Biochemist: How does a binder hold a surface that is greasy in one place and charged in the next? This site on an HxlR family transcriptional regulator from Bacteroidota has aromatic and aliphatic side chains on its helices, several acidic groups around them, and a polar loop alongside. The binder is a nanobody, numbered here sequentially along its chain.
Target sequence: MNYVIKPSFRSGCSVSTSLDLLGDKWSLLIIRDIFLHRNTFSQFLKESPEGIATNILTDRLKKLRAFGVIDFIQKSADKKIKSFYLTQKGIDLYPVLYGFHNWSIKHVDYEKHEVVENTLKANEGKSDTEIIQSAQEEYMNYRKDEFGF
Starting nanobody: QVQLVESGGGLVQAGDSLRLSCAASGRTVNPVAMAWFRQAPGKEREFVAAILWDSGTTYYADSVRGRFTISKDNAKNTVNLRMNSLKSEDTAIYYCAAIRILLFGNVKEAFGYQYWGQGTQVTVSS

The two are predicted to dock like this:
């Protein structure tokens, strides 16, 4: 893939730089969806619960690919359907998603009883590092099976 | 290719019992959670029951609580759904599903599940 962009960053602050790339309502949710094995445009439209519009999805996929967070292949004889995957740069965003999850369940007042219970029971005795690494390894194994790398 | 395989569906009478089984293989062995969902014609897929693999904690939809029992067999890598006192409203395709990454999810929501079986038909006649 011959895409290299030189985005104009607002400052030298690393947090600001990350937000210039990822700081919209949709980019991290698309990454979440790919971790959950959603790989096609149709799956992002139909299966994601937040209801992204087609024009926004098109734009965000182009942006994420341009930054090297995602890429795609056409892995069957049908060359019309793109199957998106996370690059290592994309996989390295899992701790960011994990951080948003932990922050919101602690600080945001919304109905979350079952989410908290599910995660606590499922992860009993595991450190944050173990949880993050296990999820990244699971996705890498899935990518190897489905994409060959 | 197919890592979850459901079995045990069929045609039964109202009031009967039925047992579904789901065999896990490959990436679905030792999951974080497994569940049954169902989809009746013209309706959206709905949650039936789930089990957290390590703790054995179970969850049920209100419509099946007290009638259905989810269980697992670690040695066989299977999850089962025993369905008692079946009603015509239980008619649906039943899908087995598994979670390997649980960051984003209520175990009662289909969106959180990464692996899905092809489904088995349950038909309850009155």
């Amino acid at each position: 893939m011959n895409y290299v962009i030189k985005p104009s960053f607002r400052s030298g602050c690393s947090v600001s730089t990350s937000l210039d790339l990822l700081g919209d309502k949709w980019s991290l949710l698309i990454i979440r969806d790919i971790f959950l094995h959603r790989n096609t445009f149709s799956q992002f439209l139909k299966e994601s619960p937040e209801g992204i519009a087609t024009n926004i999805l098109t734009d965000r996929l182009k942006k994420l690919r341009a930054f090297g967070v995602i890429d795609f292949i056409q892995k069957s004889a049908d060359k019309k359907i793109k199957s998106f995957y996370l690059t290592q740069k994309g996989i390295d965003l899992y701790p960011v998603l994990y951080g948003f999850h932990n922050w919101s369940i602690k600080h945001v007042d919304y109905e979350k009883h079952e989410v908290v219970e599910n995660t606590l029971k499922a992860n009993e005795g595991k450190s944050d590092t173990e949880i993050i690494q296990s999820a990244q390894e699971e996705y890498m194994n899935y990518r190897k099976d489905e994409f060959g790398f | 290719q197919v890592q979850l395989v459901e079995s045990g569906g069929g045609l039964v009478q109202a009031g009967d019992s039925l047992r579904l089984s789901c065999a896990a293989s490959g990436r679905t062995v030792n999951p974080v959670a497994m569940a049954w969902f169902r989809q009746a014609p013209g309706k959206e897929r709905e949650f039936v029951a789930a089990i957290l693999w390590d703790s054995g904690t179970t969850y049920y939809a209100d419509s099946v609580r007290g009638r259905f029992t989810i269980s697992k067999d670690n040695a066989k890598n299977t999850v089962n759904l025993r369905m008692n006192s079946l009603k015509s409203e239980d008619t649906a395709i039943y899908y087995c599903a598994a979670i390997r990454i649980l960051l984003f999810g209520n175990v009662k929501e289909a969106f959180g599940y990464q692996y899905w079986g092809q489904g088995t038909q349950v038909t309850v006649s009155s």

Structural biologist: A caution first: every structure here is a computed model, and each verdict on binding is derived from such models, not from an experiment. In the starting model, the binder's CDR3 does most of the work. Its Phe111 sits among target residues Arg32, Leu36 and Pro49, while its Ile101 and Leu103 cover Tyr94. CDR1 and CDR2 hold the edges. That design is our first baseline.

Biochemist: The first step has two CDR3 substitutions: arginine in place of Asn106 and serine in place of Tyr113. Would you classify their effect on binding as increased, decreased or unchanged?

Structural biologist: Decreased, by a large margin, in the predictions. In the baseline, Asn106 hydrogen-bonds to the target's Glu114, and Tyr113 makes a backbone hydrogen bond to Arg38. The variant's model gives no placement worth trusting, so its new contacts are unknown. Arginine's positive charge should suit Glu114, so charge doesn't explain the drop. The baseline stands.

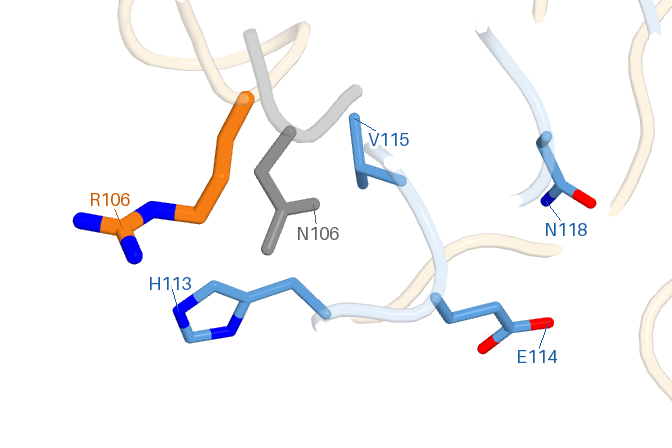
Arginine in place of the binder's Asn106, with the old side chain in gray, the new one in orange and target residues His113, Glu114, Val115 and Asn118 in blue. The close-ups each come from a single predicted structure, whose polar contacts are dashed; the text counts only contacts that most of the models share.

Biochemist: Next, lysine in place of Arg100 and glutamine in place of Tyr113, both in CDR3. Does the pair tend to improve or spoil binding?

Structural biologist: It is predicted to spoil it, badly. Arg100 forms a salt bridge with the target's Glu138, and lysine keeps the positive charge. Tyr113 again offers its backbone hydrogen bond to Arg38. The model can't settle on a pose, and the old contacts don't account for so large a loss. Neither substitution is kept.

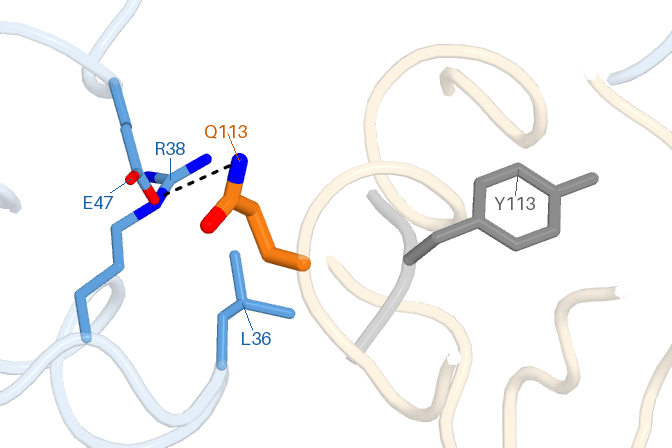
Glutamine in place of the binder's Tyr113, with target residues Leu36, Arg38 and Glu47.

Biochemist: Asparagine in place of Leu52, in CDR2, together with arginine in place of Tyr113: keep or toss, binding-wise?

Structural biologist: Toss; predicted binding is far worse. Leu52 rests on the target's Lys121, a modest contact at the edge of the site. Here too the pose is unreliable, and losing that one contact hardly explains a collapse. Tyr113 has now changed in three failing pairs, which is suggestive, but it has never been tested alone. The baseline is unchanged.

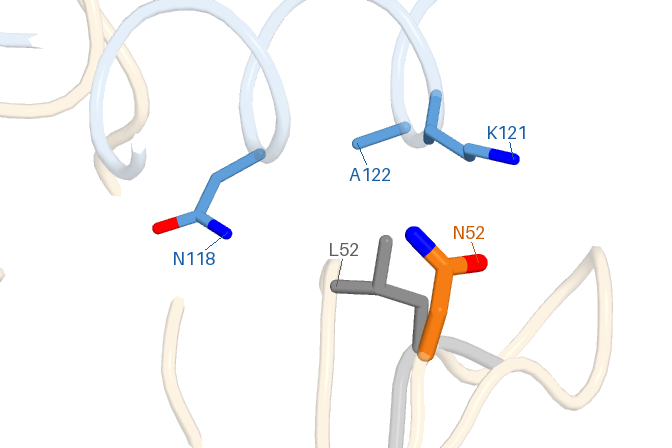
Asparagine in place of the binder's Leu52, laid onto the earlier design's pose, with target residues Asn118, Lys121 and Ala122.

Biochemist: Suppose someone swapped in proline for Leu102 and phenylalanine for Gly105, both in CDR3. Would that be an upgrade?

Structural biologist: No, more of a wash by prediction. Leu102 packs against the target's Asn118, whereas proline only grazes Tyr94 and Asn123. Phe105 has no more than the light touch on Val115 and Asn118 that glycine had. Neighboring Leu103 picks up Thr119. Little is gained or lost, which fits the flat result, and the baseline stays.

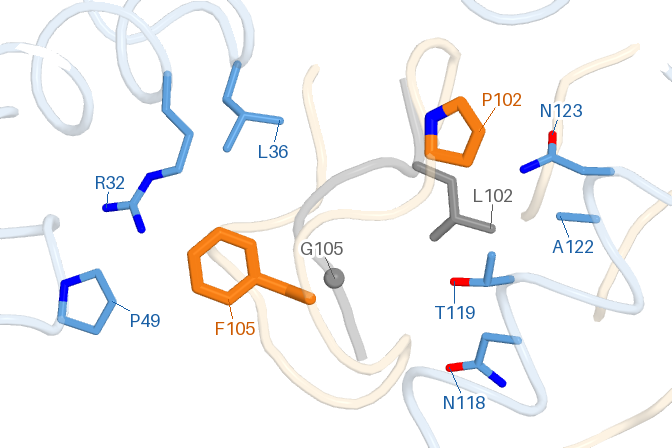
Proline in place of the binder's Leu102 and phenylalanine in place of Gly105, with target residues Arg32, Leu36, Pro49, Asn118, Thr119, Ala122 and Asn123.

Biochemist: Phenylalanine in place of Arg27, in CDR1, and phenylalanine in place of Ile101, in CDR3. How does that variant fare against the baseline?

Structural biologist: It fares worse, according to the predictions. Arg27 pairs with the target's Asp145 and lies on Asn141; Phe27 has no steady partner. Phe101 keeps Ile101's contacts with Tyr94, Ala135 and Glu138 and adds Phe35. Hydrogen bonds from Asn106 and Val107 vanish as well. Losing the charge opposite Asp145 is a plausible part of the cost. Both substitutions are dropped.

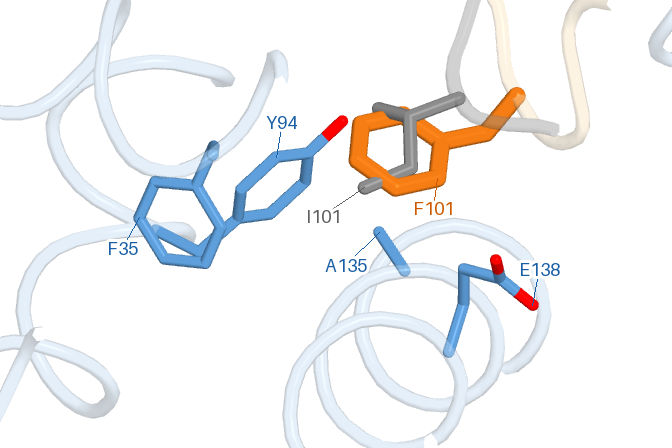
Phenylalanine in place of the binder's Ile101, with target residues Phe35, Tyr94, Ala135 and Glu138.

Biochemist: Now lysine in place of Val107 and aspartate in place of Phe111, again in CDR3. Is binding increased, decreased or unchanged?

Structural biologist: Decreased, and the predicted drop is large. Phe111 fills a pocket lined by target residues including Arg32, Leu36, Glu47 and Pro49, and Val107 meets Asn118. No dependable pose emerges for the variant. A small, charged aspartate is probably a poor substitute for a large aromatic there, though Lys107 may share the blame. The baseline holds.

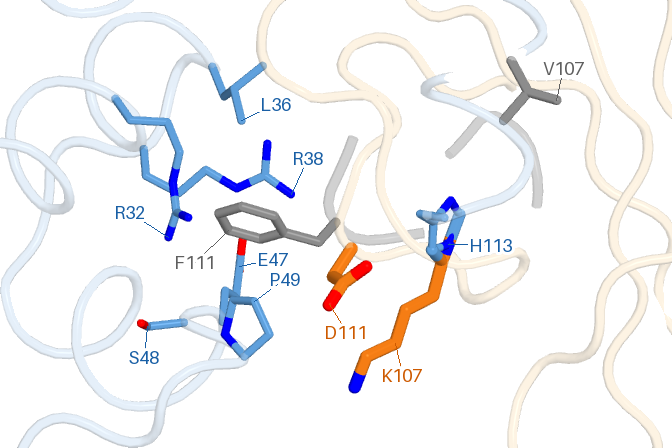
Aspartate in place of the binder's Phe111 and lysine in place of Val107, with target residues Arg32, Leu36, Arg38, Glu47, Ser48, Pro49 and His113.

Biochemist: A gentler change at the same place: histidine for Phe111, with lysine for Tyr115. Does it improve or spoil binding?

Structural biologist: It is expected to spoil it, though less drastically. His111 gains a hydrogen bond to the target's Asp33 and keeps the backbone one to Arg38, but of the wide packing only Pro49 remains. Lys115 loses Tyr115's hydrogen bond to Glu138 and just grazes His37. Histidine's smaller, more polar ring likely fills the greasy pocket less well. Neither is carried forward.

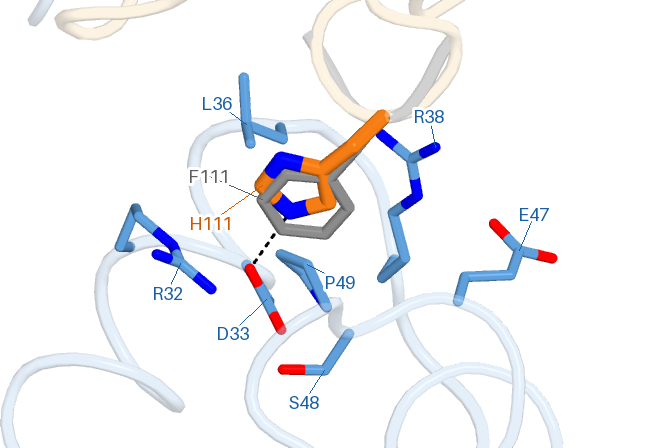
Histidine in place of the binder's Phe111, with target residues Arg32, Asp33, Leu36, Arg38, Glu47, Ser48 and Pro49.

Biochemist: Valine in place of Ile101 and histidine in place of Val107: keep or toss?

Structural biologist: Toss; the models predict worse binding. Val101 still packs on the target's Ala135 and Glu138 but lets go of Tyr94, as a shorter side chain might. His107 loses Val107's contacts with Asn118, including the backbone hydrogen bond. Arg100's salt bridge to Glu138 disappears too. The baseline is still the starting design.

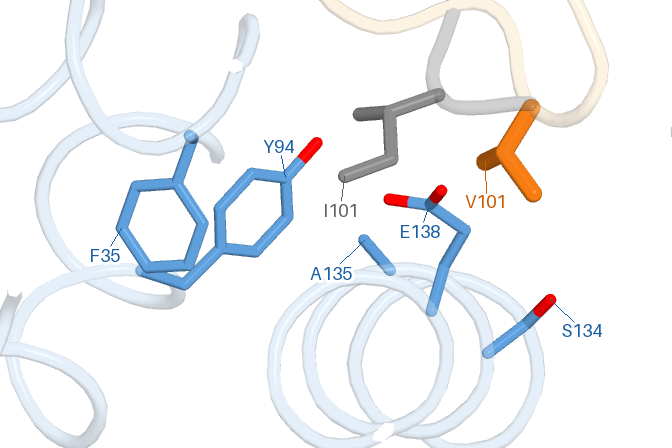
Valine in place of the binder's Ile101, with target residues Phe35, Tyr94, Ser134, Ala135 and Glu138.

Biochemist: Suppose someone swapped in lysine for Arg27 in CDR1 and glycine for Ser55 in CDR2. An upgrade?

Structural biologist: No, a predicted downgrade. Lys27 keeps the salt bridge to the target's Asp145 but not the packing on Asn141. Gly55 gives up only a faint touch on Lys121. Contacts from Leu102, Asn106 and Val107 are also lost. So keeping the charge at 27 isn't enough to rescue this pair. Both are set aside.

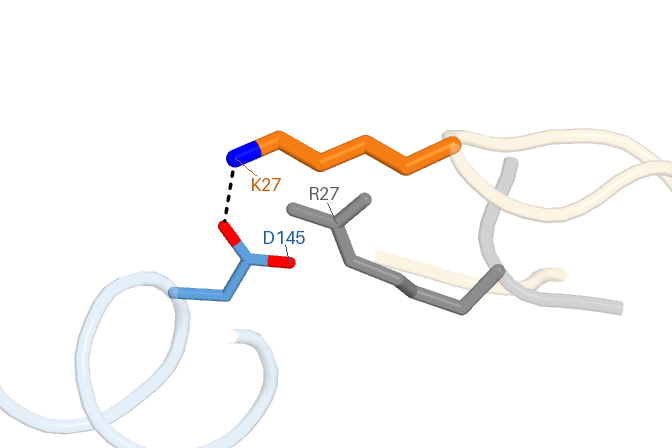
Lysine in place of the binder's Arg27, with the old binder laid onto the new pose and target residue Asp145.

Biochemist: Tryptophan in place of Leu102 and tyrosine in place of Phe104, both in CDR3. How does the variant fare?

Structural biologist: It fares better, by prediction. Trp102 spreads over the target's Asn118, Thr119 and Ala122 and hydrogen-bonds to Thr119, where Leu102 reached only Asn118. Tyr104 leaves Phe104's greasy neighbors, Arg32, Leu36, Tyr94 and Leu97, for Pro49. Tryptophan's larger aromatic surface probably helps on that loop, but the pair isn't separated. Both are kept, giving a new baseline.

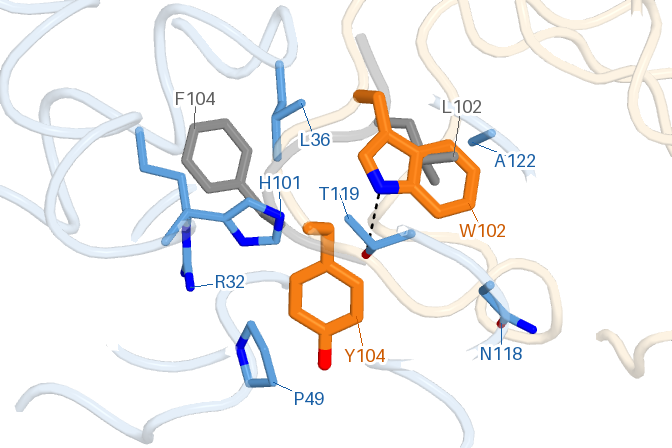
Tryptophan in place of the binder's Leu102 and tyrosine in place of Phe104, with target residues Arg32, Leu36, Pro49, His101, Asn118, Thr119 and Ala122.

Biochemist: On that baseline, methionine replaces Arg100 and phenylalanine replaces Leu103. Increased, decreased or unchanged?

Structural biologist: Decreased, the predictions say. Met100 still packs on the target's Glu138 but cannot form the salt bridge. Phe103 keeps Arg32, Tyr94 and Leu97 and adds Phe35 and Leu36. Elsewhere, Tyr59 trades Glu117 for Asn118. With more packing at 103, the contacts don't clearly explain the loss. The baseline keeps Arg100 and Leu103.

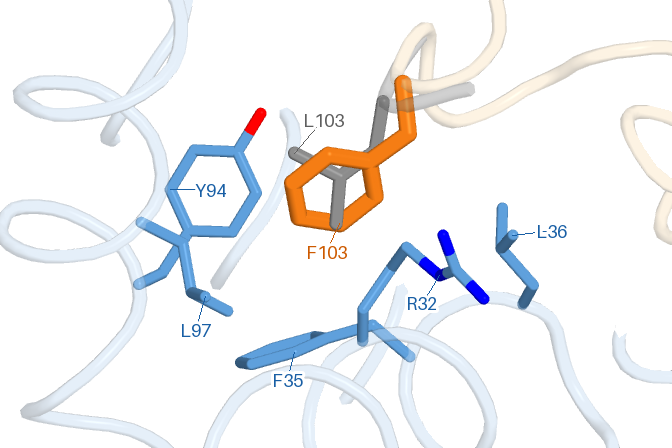
Phenylalanine in place of the binder's Leu103, with target residues Arg32, Phe35, Leu36, Tyr94 and Leu97.

Biochemist: Aspartate in place of Ser55, in CDR2, and leucine in place of the newly installed Tyr104. Improve or spoil?

Structural biologist: Spoil, as modelled. Asp55 puts a negative charge close to the target's Glu124, and like charges repel, which may well contribute. Leu104 gives up Tyr104's packing on Pro49 for weak touches on Arg32 and Val115. The two effects can't be divided. Ser55 and Tyr104 stay in the baseline.

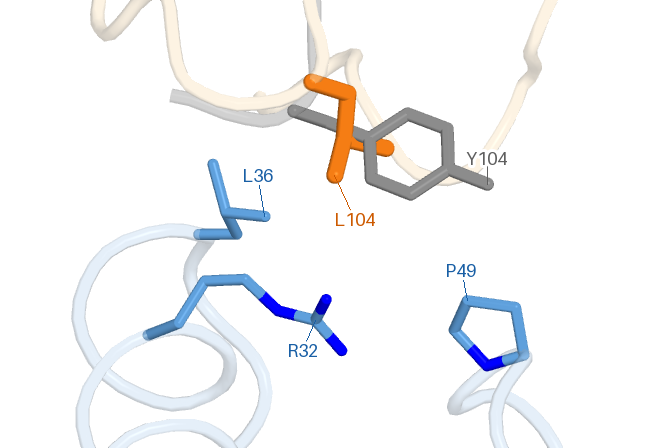
Leucine in place of the binder's Tyr104, with target residues Arg32, Leu36 and Pro49.

Biochemist: Proline in place of Gly105 and leucine in place of Gln114, both in CDR3: keep or toss?

Structural biologist: Toss; binding is predicted to worsen. Pro105 actually gains packing on the target's His101 and Val115, and Leu114 retains Gln114's contacts with Leu36 and His37. Ile101 loses Tyr139, and Tyr59 again shifts from Glu117 to Asn118. These changes don't explain the verdict. The baseline is untouched.

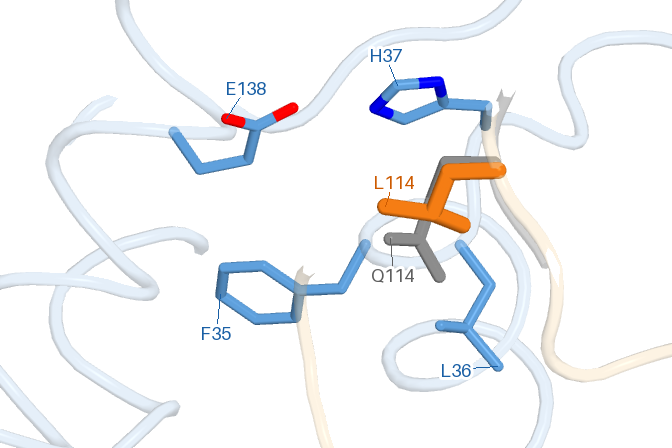
Leucine in place of the binder's Gln114, with target residues Phe35, Leu36, His37 and Glu138.

Biochemist: Suppose serine went in for Leu52 and tyrosine for Arg100. Would that be an upgrade?

Structural biologist: Yes, a predicted upgrade. Ser52 merely skims the target's Lys121 and Ala122, where Leu52 packed on Lys121. Tyr100 loses the salt bridge but still packs on Glu138. Nearby, Ser55's side chain now hydrogen-bonds to the backbone of Lys121, a polar gain that may help. Tyr113's backbone bond to Arg38 is lost, so that contact isn't indispensable. Both substitutions join the baseline.

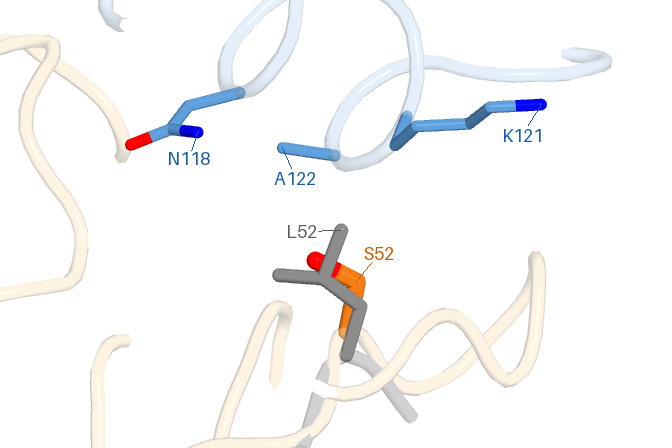
Serine in place of the binder's Leu52, with target residues Asn118, Lys121 and Ala122.

Biochemist: On top of those, leucine in place of Tyr59, in CDR2, and leucine in place of Gly105, in CDR3. How does it fare?

Structural biologist: It fares better again in the predictions. Leu59 holds the same contact with the target's Asn118. Leu105 packs on the target's Ile105, Tyr110 and Val115, and its backbone hydrogen-bonds to Thr119; glycine only brushed this area. Greasy side chain against greasy patch is the likely benefit, though Leu59 came along. Both are kept.

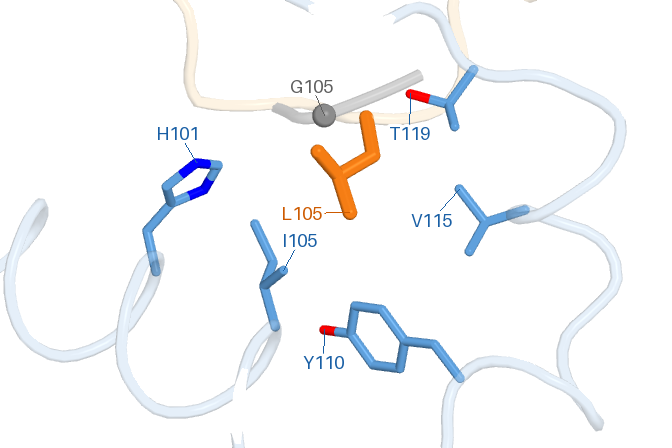
Leucine in place of the binder's Gly105, with target residues His101, Ile105, Tyr110, Val115 and Thr119.

Biochemist: So where does the design end up?

Structural biologist: With six substitutions: Ser52, Leu59, Tyr100, Trp102, Tyr104 and Leu105. This is the best design overall, predicted to bind far better than the start, though whether it binds in reality is unknown.
Final nanobody: QVQLVESGGGLVQAGDSLRLSCAASGRTVNPVAMAWFRQAPGKEREFVAAISWDSGTTLYADSVRGRFTISKDNAKNTVNLRMNSLKSEDTAIYYCAAIYIWLYLNVKEAFGYQYWGQGTQVTVSS

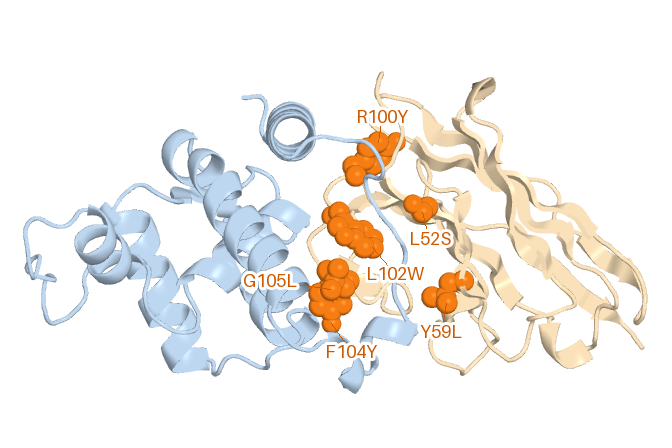
The whole final complex, with the target in pale blue, the binder in pale orange and the side chains that differ from the start as orange spheres.

Biochemist: What does this target want from a binder, then?

Structural biologist: The predictions favor a CDR3 that is mostly greasy and aromatic. Position 111 wants phenylalanine in the pocket around Leu36 and Pro49; aspartate and histidine both came with losses. Position 101 favors isoleucine over valine or phenylalanine, and 103 favors leucine over phenylalanine. Tryptophan at 102 suits the loop around Asn118, and tyrosine at 104 meets Pro49. At 105, leucine reaches a greasy patch that phenylalanine missed, while proline touched part of it without benefit.

Biochemist: And the polar positions?

Structural biologist: Keep Arg27 facing Asp145, and Ser55 by Lys121; avoid a negative charge there, close to Glu124. Position 100 accepts tyrosine against Glu138, so a salt bridge isn't essential. Position 52 takes serine, though asparagine appeared in a failing pair. Leave Val107 and Tyr113 alone: every change there accompanied a loss, for reasons the contacts don't fully show. Since all these substitutions were made in pairs, each lesson about a single position is provisional.